# Nanobody design against an RNA-binding S4 domain-containing protein

The target was an RNA-binding S4 domain-containing protein from Alphaproteobacteria.

Target sequence: MRVDRLLVCLRFARTRSAALSLIETRALRRNRKHVLRGSEQVRIGDVLTIAMGQQVRVIELLSLPERRGPPVEARSHYREVDGSGLDPKGQNTIGASPPVPGVLSGDSEDRF

Starting nanobody, numbered sequentially along the chain: EVQLVESGGGLVQPGGSLRLSCAASGGDASLSAAGWFRQAPGKEREFVAAIDTDEDSTAYADSVKGRFTISADNSKNTAYLQMNSLKPEDTAVYYCAKTDGYGPGDWGQGTLVTVSS

Structure prediction before any mutation:
């Protein structure tokens, strides 16, 4: 399925336009690579890194949503992945240890 | 690390019933939110049902709504899937996942459900 639709179905964006904004600002990675187009296809088992302001979320897709369902359904399609070594902006500035949710600039003593 | 074990699968006739269990153990074994998934031969894994006991919310795939019921027993760290009015199309390996935090990295073996005459 298209990644821009996925972001809407999983409630990471309210609209397709908001999802495209995340992609255009390089806020989204799939399997460690920046997503450049909303039409990029996602598959079960893909790891997404999503930078949302100061917060970074790293998720693994468990299944593909058919619709933008209620929050309980949306959350069932993915799990959070422990992602040490990333900074809060979803960039790996210290070394490759994906998938890793980080803290600001990757220099915090607190892991996630 | 938390581990999830599915059980309760088997062979049943069309129209029959089964109850699946998903037991969490190890690590943070609390199971306040869980999902059930299934994979038929040659198909991708699909969503079946989800529960969040903190929110008192459930969701179901359209294909199982009205026939399947997800529940959880937090005192046993176990989620259940009651499957009624089973159809041949429900034949699959059923998997559970913990959805209230960091779940296990790998899927379990699942539990096989076969619906056949």
């Amino acid at each position: 399925m298209r990644v821009d639709r996925l972001l809407v179905c999983l409630r990471f964006a309210r609209t397709r336009s908001a999802a495209l904004s995340l992609i255009e600002t390089r806020a989204l990675r799939r399997n460690r690579k920046h997503v450049l187009r909303g039409s990029e296809q996602v598959r079960i088992g893909d790891v997404l890194t999503i930078a949302m302001g100061q917060q970074v979320r790293v998720i693994e897709l468990l299944s593909l949503p058919e619709r933008r369902g209620p929050p309980v359904e949306a959350r069932s399609h993915y799990r959070e992945v422990d992602g040490s070594g990333l900074d809060p902006k979803g960039q790996n500035t210290i070394g490759a240890s994906p998938p890793v949710p980080g803290v600001l600039s990757g220099d915090s003593e607190d892991r996630f | 690390e938390v581990q999830l074990v599915e059980s309760g699968g088997g062979l049943v006739q069309p129209g029959g019933s089964l109850r699946l269990s998903c037991a969490a153990s190890g690590g943070d074994a609390s199971l306040s939110a869980a999902g059930w998934f299934r994979q038929a031969p040659g198909k991708e894994r699909e969503f079946v049902a989800a529960i969040d006991t903190d929110e008192d919310s459930t969701a179901y795939a359209d294909s199982v709504k009205g026939r399947f019921t997800i529940s959880a027993d937090n005192s046993k760290n176990t989620a259940y899937l009651q499957m009624n009015s089973l159809k041949p199309e429900d034949t699959a390996v059923y998997y559970c996942a913990k959805t209230d935090g960091y779940g296990p990295g790998d899927w379990g073996q699942g539990t096989l459900v076969t619906v056949s005459s």

All structures and outcomes here were computed predictions, and none was confirmed by experiment.

Round 1. D100G removed the side chain of the binder's Asp100, a CDR3 residue with no consistent target contact. The predicted consequence for complex formation was a gain, and this became the running best. Gly100 formed backbone-to-backbone hydrogen bonds with target Arg75 and Tyr78, and the binder's Gly101 did likewise with target Glu80. Shedding the acidic side chain probably let the loop settle against the target's main chain.

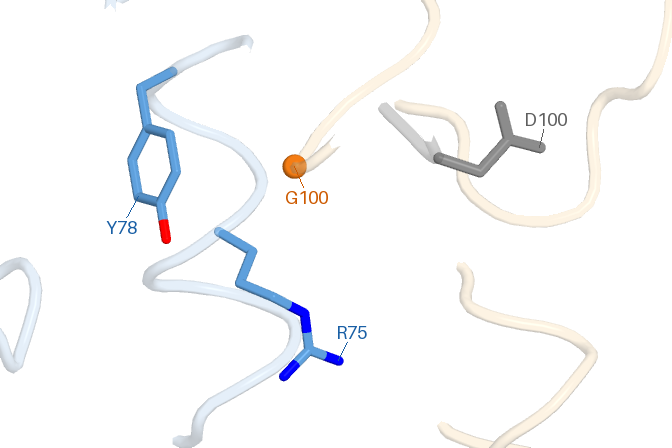
D100G beside target Arg75 and Tyr78, with the old side chain gray, the new one orange and target residues blue. Dashes in these pictures mark polar contacts in a single prediction; a bond that most other predictions lack is treated as absent in the text.

Round 2. I51V, D52V and E55Y altered CDR2, and P104Q altered CDR3. The binder's Asp52 and Glu55 had formed salt bridges with target Arg75, while Ile51 grazed target Val72 and Pro104 grazed target Arg79. Swapping these in left a much weaker predicted binder, and they were dropped. Val52 rested against target Val72, Tyr55 found no lasting partner, and the Gln104 backbone hydrogen-bonded to target Arg79. Losing the acidic partners of Arg75 was a plausible cause, though no mutation was isolated.

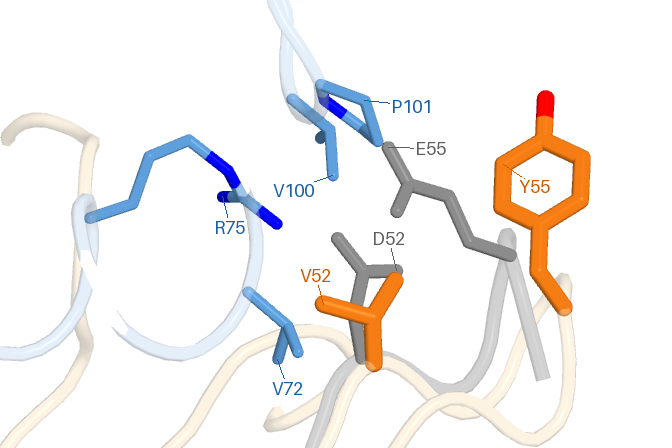
D52V and E55Y with target Val72, Arg75, Val100 and Pro101.

Round 3. G101Y and G105S added side chains to CDR3. Gly101 had bonded to the backbone of target Glu80, and Gly105 had lightly touched target Glu60 and Arg79. Together they improved predicted binding and entered the running best. Tyr101 only brushed target Arg75, and Ser105 target Ala96, but the pose shifted. The binder's Arg45, Asp52 and Ala59 gained packing with target Pro98, Val72 and Pro70, respectively, while its Phe37 left target Leu62 and Ser63 and its Arg45 left target Ile44. The benefit probably came from this reseating.

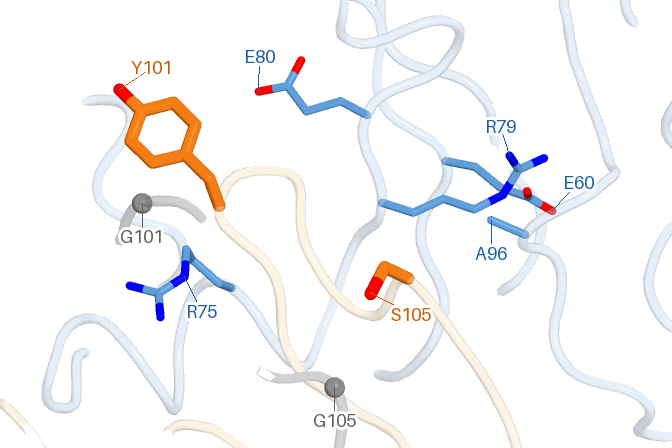
G101Y and G105S with target Glu60, Arg75, Arg79, Glu80 and Ala96.

Round 4. P104A shrank the CDR3 proline, which now lay against target Leu62 and Ser76. The mutation was predicted to reduce affinity and was not kept. Ala104 made a backbone-to-backbone hydrogen bond with target Tyr78, and the binder's Glu55 formed a salt bridge with target Arg75. However, the proline's packing disappeared, as did that of binder Arg45 with target Pro98 and binder Trp107 with target Pro99. A methyl group was probably too small to fill the site.

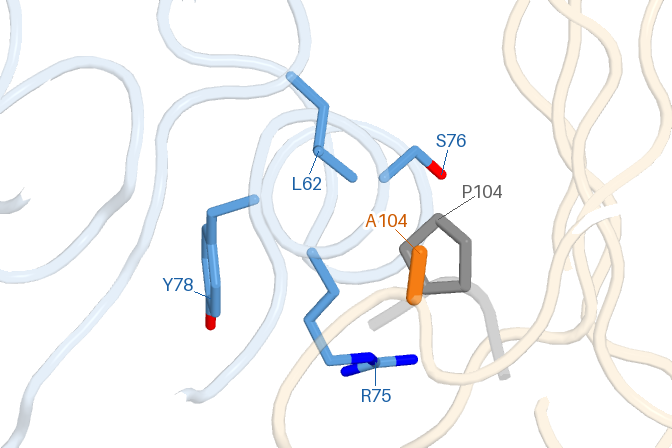
P104A with target Leu62, Arg75, Ser76 and Tyr78.

Round 5. D52P replaced the CDR2 aspartate that leaned on target Val72 and paired with target Arg75. The modelled result was a large loss in complex formation, so Asp52 stayed. Pro52 still met Val72, but the salt bridge was gone, along with the hydrogen bond from the binder's Gly100 backbone to Arg75. This suggested that the carboxylate helped position Arg75 for CDR3, although proline could also have strained CDR2.

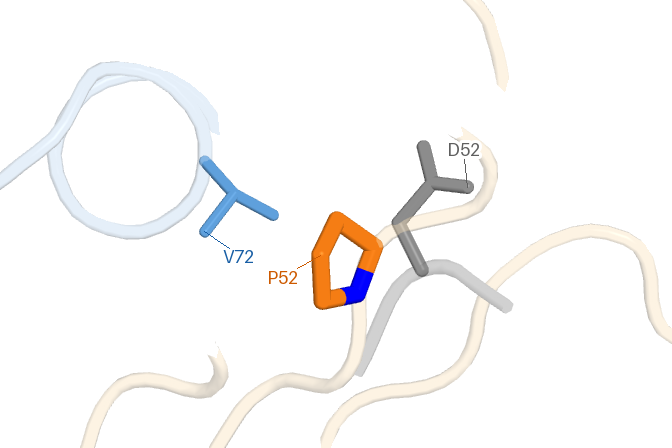
D52P beside target Val72.

Round 6. Y102L and P104Y both changed CDR3. Tyr102 had held target Glu80 through packing and backbone hydrogen bonding, and Pro104 had sat against target Leu62 and Ser76. The pair made the nanobody a much weaker binder in the prediction and was discarded. In a different pose, Leu102 contacted target Glu80 and Val81, while Tyr104 merely skimmed target Arg79. The aromatic ring may have been too large for the proline's site, but Y102L could also have contributed.

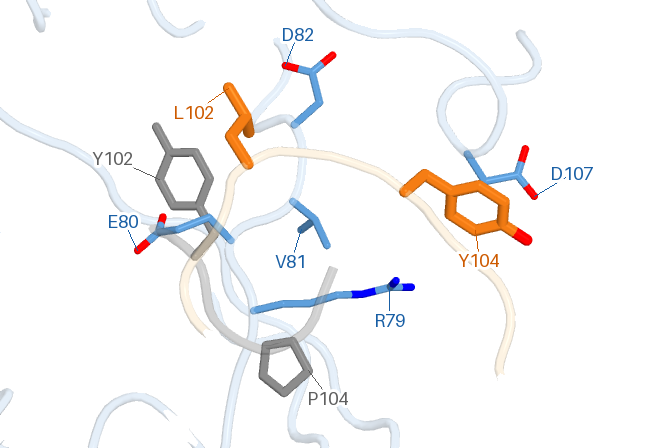
P104Y and Y102L with target Arg79, Glu80, Val81, Asp82 and Asp107.

Round 7. I51L, S57E and A59I in CDR2 accompanied P104Y. The binder's Ile51 and Ser57 had lain at the fringe of target Val72, with Ser57 also near target Pro70. Its Ala59 had packed against target Pro70 and Glu73, and Pro104 against target Leu62 and Ser76. The set was a severe setback for predicted binding and was rejected. The nanobody could not be placed reliably, so no contacts explained the result; crowding at binder position 59 or 104 was one possibility.

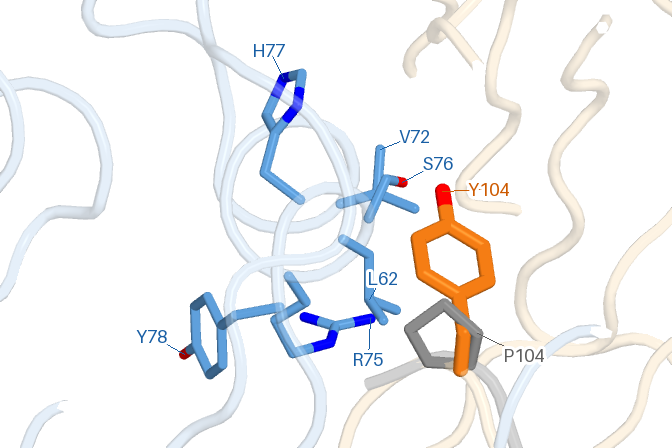
P104Y laid onto the earlier design's pose, with target Leu62, Val72, Arg75, Ser76, His77 and Tyr78.

Round 8. G100Q and P104Q put glutamines into CDR3, where the Gly100 backbone had bonded to target Arg75 and Pro104 had met target Leu62 and Ser76. Computed affinity fell sharply, and the running best stood. The pose changed, leaving Gln100 without a regular partner and Gln104 only glancing off target Arg75 and Pro101. A long polar side chain probably suited the leucine contact poorly, though the two effects could not be separated.

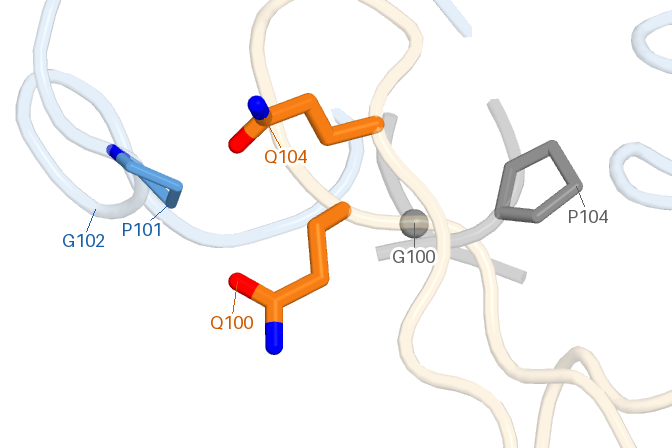
P104Q and G100Q with target Pro101 and Gly102.

Round 9. G103D added an acidic side chain to CDR3 at Gly103, which had lightly touched target Arg75, Tyr78 and Arg79. The predicted effect on complex formation was a large loss, and glycine was retained. Asp103 only grazed target Glu80, and the pose shifted. The binder's Arg45, Asp52 and Ala59 lost the packing gained in round 3, despite renewed contacts at its Phe37 and Glu55. The loop probably needed glycine's small size or backbone freedom.

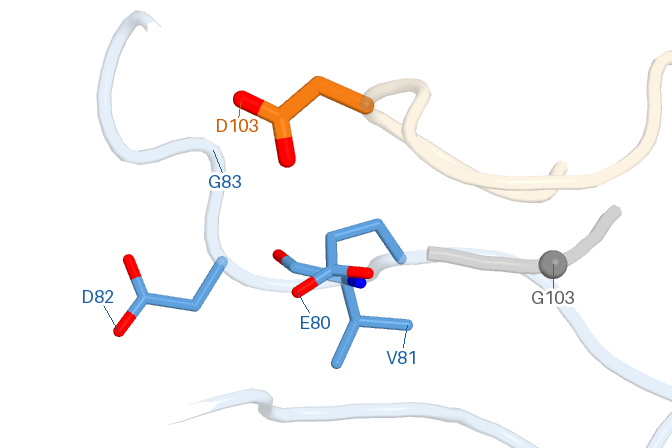
G103D with target Glu80, Val81, Asp82 and Gly83.

Round 10. G103A placed just a methyl group on the same CDR3 glycine, next to target Arg75, Tyr78 and Arg79. It left a far weaker predicted binder and was dropped. Ala103 made no persistent contact, and the pose slid. Binder Thr99 gained packing with target Ser76, but binder Arg45, Ala59 and Asp62 lost contacts with target Pro98, Pro70 and Glu66, respectively. With round 9, this pointed to a need for glycine itself, regardless of charge.

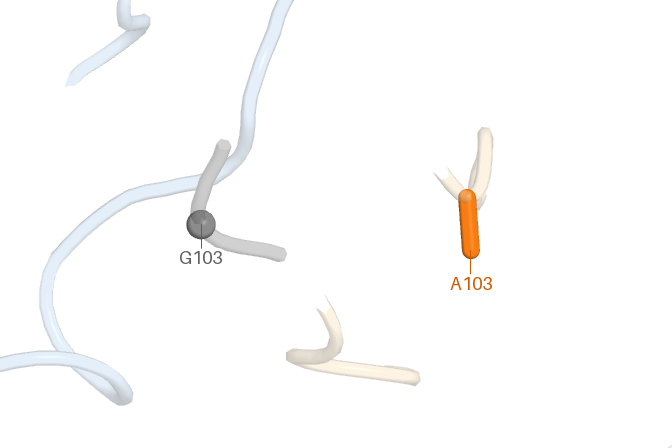
G103A, with no target residue near enough to be drawn.

Round 11. D52N in CDR2 came with T99S, Y102D and P104Q in CDR3. Asp52 had engaged target Val72 and Arg75, and Thr99 had brushed those residues and Ser76. Tyr102 had held target Glu80, and Pro104 target Leu62 and Ser76. The combination was a major setback for modelled binding and was not adopted. No trustworthy pose emerged, so the cause remained open, although neutralizing Asp52 and making position 104 polar both echoed earlier losses.

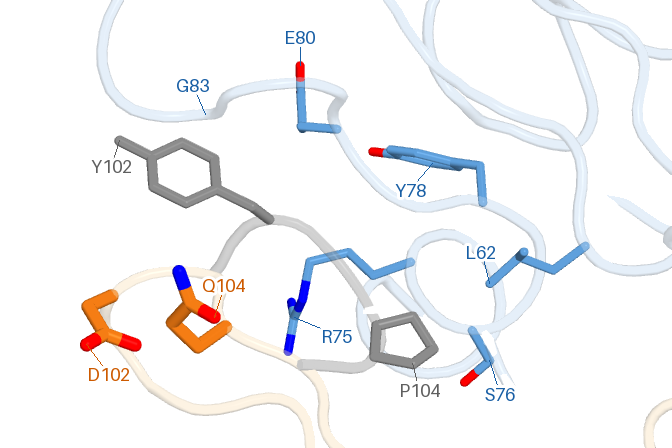
Y102D and P104Q laid onto the earlier design's pose, with target Leu62, Arg75, Ser76, Tyr78, Glu80 and Gly83.

Round 12. S30N in CDR1 joined G100N, Y101K and P104V in CDR3. Ser30 had made no regular contact, the Gly100 backbone had bonded to target Arg75, Tyr101 had grazed that arginine, and Pro104 had rested against target Leu62 and Ser76. The set was predicted to enhance affinity and became the running best. Val104 kept the proline's packing and added backbone hydrogen bonding with target Tyr78, while Asn100 preserved the bond to Arg75. Lys101 brushed target Arg75 and Asp87, and Asn30 remained unengaged. The binder's Tyr102 backbone switched from target Glu80 to Arg57, its Ser105 bonded to the target's Ala96 backbone, and its Trp107 reached target Leu62. Valine plausibly combined proline's bulk with the backbone NH that proline lacks, but it was never tested alone.

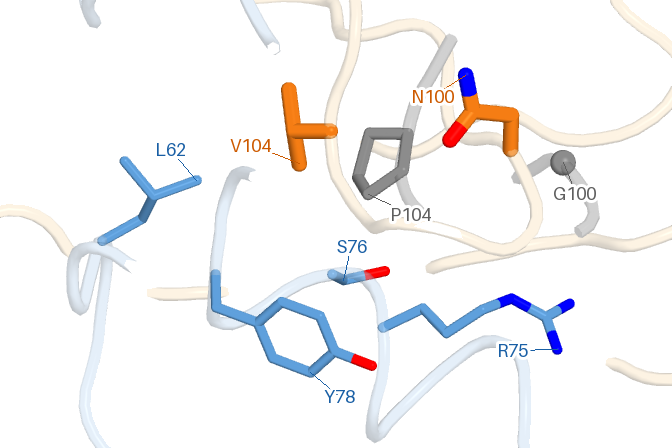
P104V and G100N with target Leu62, Arg75, Ser76 and Tyr78.

Round 13. Y102Q replaced the CDR3 tyrosine, which lay against target Thr93 and bonded through its backbone to target Arg57. It made essentially no difference to predicted complex formation, and the running best kept Tyr102. Gln102 packed against target Glu80 instead. The exchanged contacts seemed comparable, suggesting that an aromatic ring was not essential.

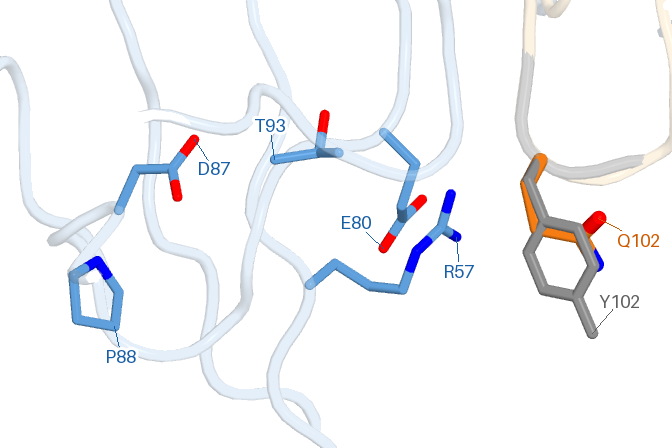
Y102Q with target Arg57, Glu80, Asp87, Pro88 and Thr93.

Round 14. I51M in CDR2 was combined with Y102E, V104D and S105M in CDR3. Ile51 had skimmed target Val72, and Tyr102 had contacted target Arg57 and Thr93. Val104 had engaged target Leu62, Ser76 and Tyr78, and Ser105 the backbone of target Ala96. Swapping these in gave a much weaker modelled binder, which was discarded. In a different pose, Met105 lay against target Val72 and Arg75, while the other new residues made only glancing contacts. A charge at the leucine-facing position 104 was a likely contributor.

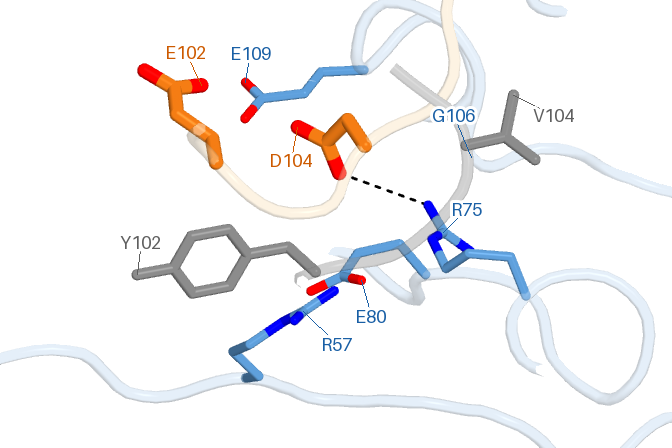
V104D and Y102E with target Arg57, Arg75, Glu80, Gly106 and Glu109.

Round 15. I51L and Y102H changed the CDR2 residue grazing target Val72 and the CDR3 residue contacting target Arg57 and Thr93. The pair was a setback for predicted binding and was not kept. Leu51 still grazed Val72, and His102 moved to target Glu80. Gln102 had made the same exchange without penalty, so the contacts did not explain this loss.

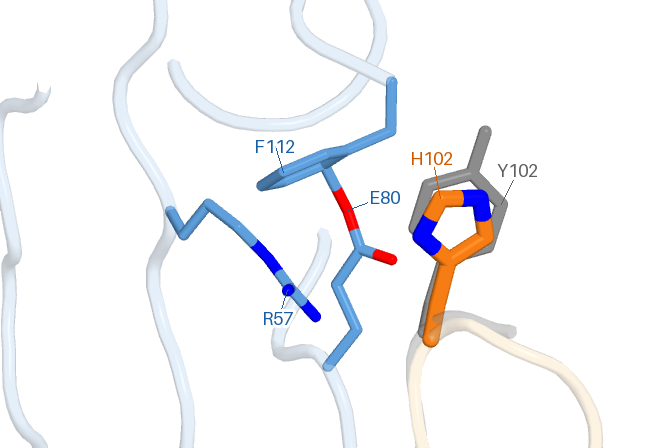
Y102H with target Arg57, Glu80 and Phe112.

Round 16. N100D, G103T, V104I and S105A all fell in CDR3. Asn100 had bonded to target Arg75, and Gly103 had brushed target Arg75 and Tyr78. Val104 had engaged target Leu62, Ser76 and Tyr78, and Ser105 target Ala96. Predicted affinity dropped steeply, and the set was rejected. The pose changed and these residues lost their hydrogen bonds, with Ile104 now against target Arg75 and Ile94. Replacing Gly103 or restoring Asp100 could each have hurt, given earlier rounds, so isoleucine could not be judged separately.

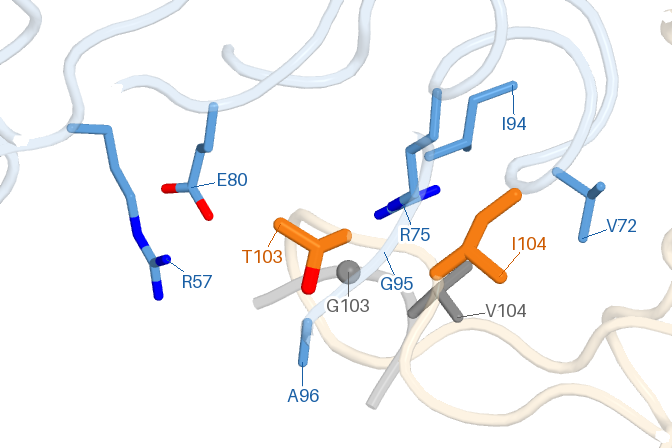
V104I and G103T with target Arg57, Val72, Arg75, Glu80, Ile94, Gly95 and Ala96.

The best design overall came from round 12 and differed from the start by S30N, D100N, G101K, P104V and G105S. Its predicted binding was far better than the start's, and its interface was modelled with confidence.

Final sequence: EVQLVESGGGLVQPGGSLRLSCAASGGDANLSAAGWFRQAPGKEREFVAAIDTDEDSTAYADSVKGRFTISADNSKNTAYLQMNSLKPEDTAVYYCAKTNKYGVSDWGQGTLVTVSS

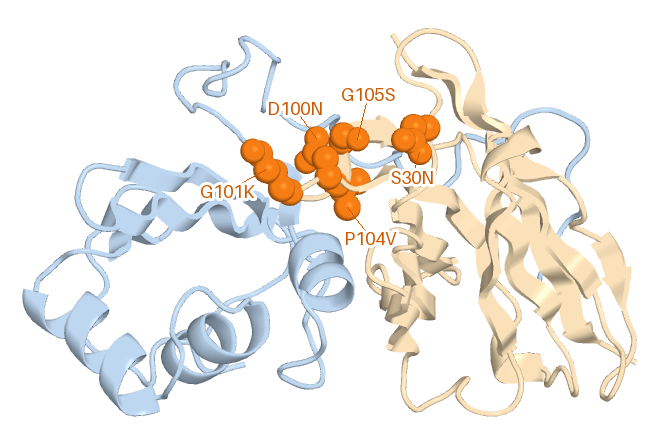
The final complex, with the target pale blue, the binder pale orange and the side chains that differ from the start as orange spheres.

The predictions favored a binder that covered the target's helix from Val72 to His77 and ran CDR3 along the adjoining strand. The binder's Phe37, Phe47, Ala50 and Ala59 lay against that helix. Its Tyr60 and Asp62 held target Arg67, while its Gln39, Arg45, Tyr95 and Trp107 met the proline-rich loop from target Ala96 to Pro101. The framework residues were never varied, so their importance was inferred from contacts alone.

Among the varied binder positions, the predictions favored aspartate at 52 to pair with target Arg75, glycine at 103, and a compact nonpolar residue at 104 against target Leu62 and Ser76, with valine in the best design. Glycine or asparagine at 100 and serine at 105 accompanied backbone hydrogen bonds to the target, and 102 accepted tyrosine or glutamine. The changes to avoid were removing the charge at 52, restoring aspartate at 100, adding a side chain at 103 and shrinking 104 to alanine. Large, polar or charged residues at 104 also fared badly, though always alongside other mutations.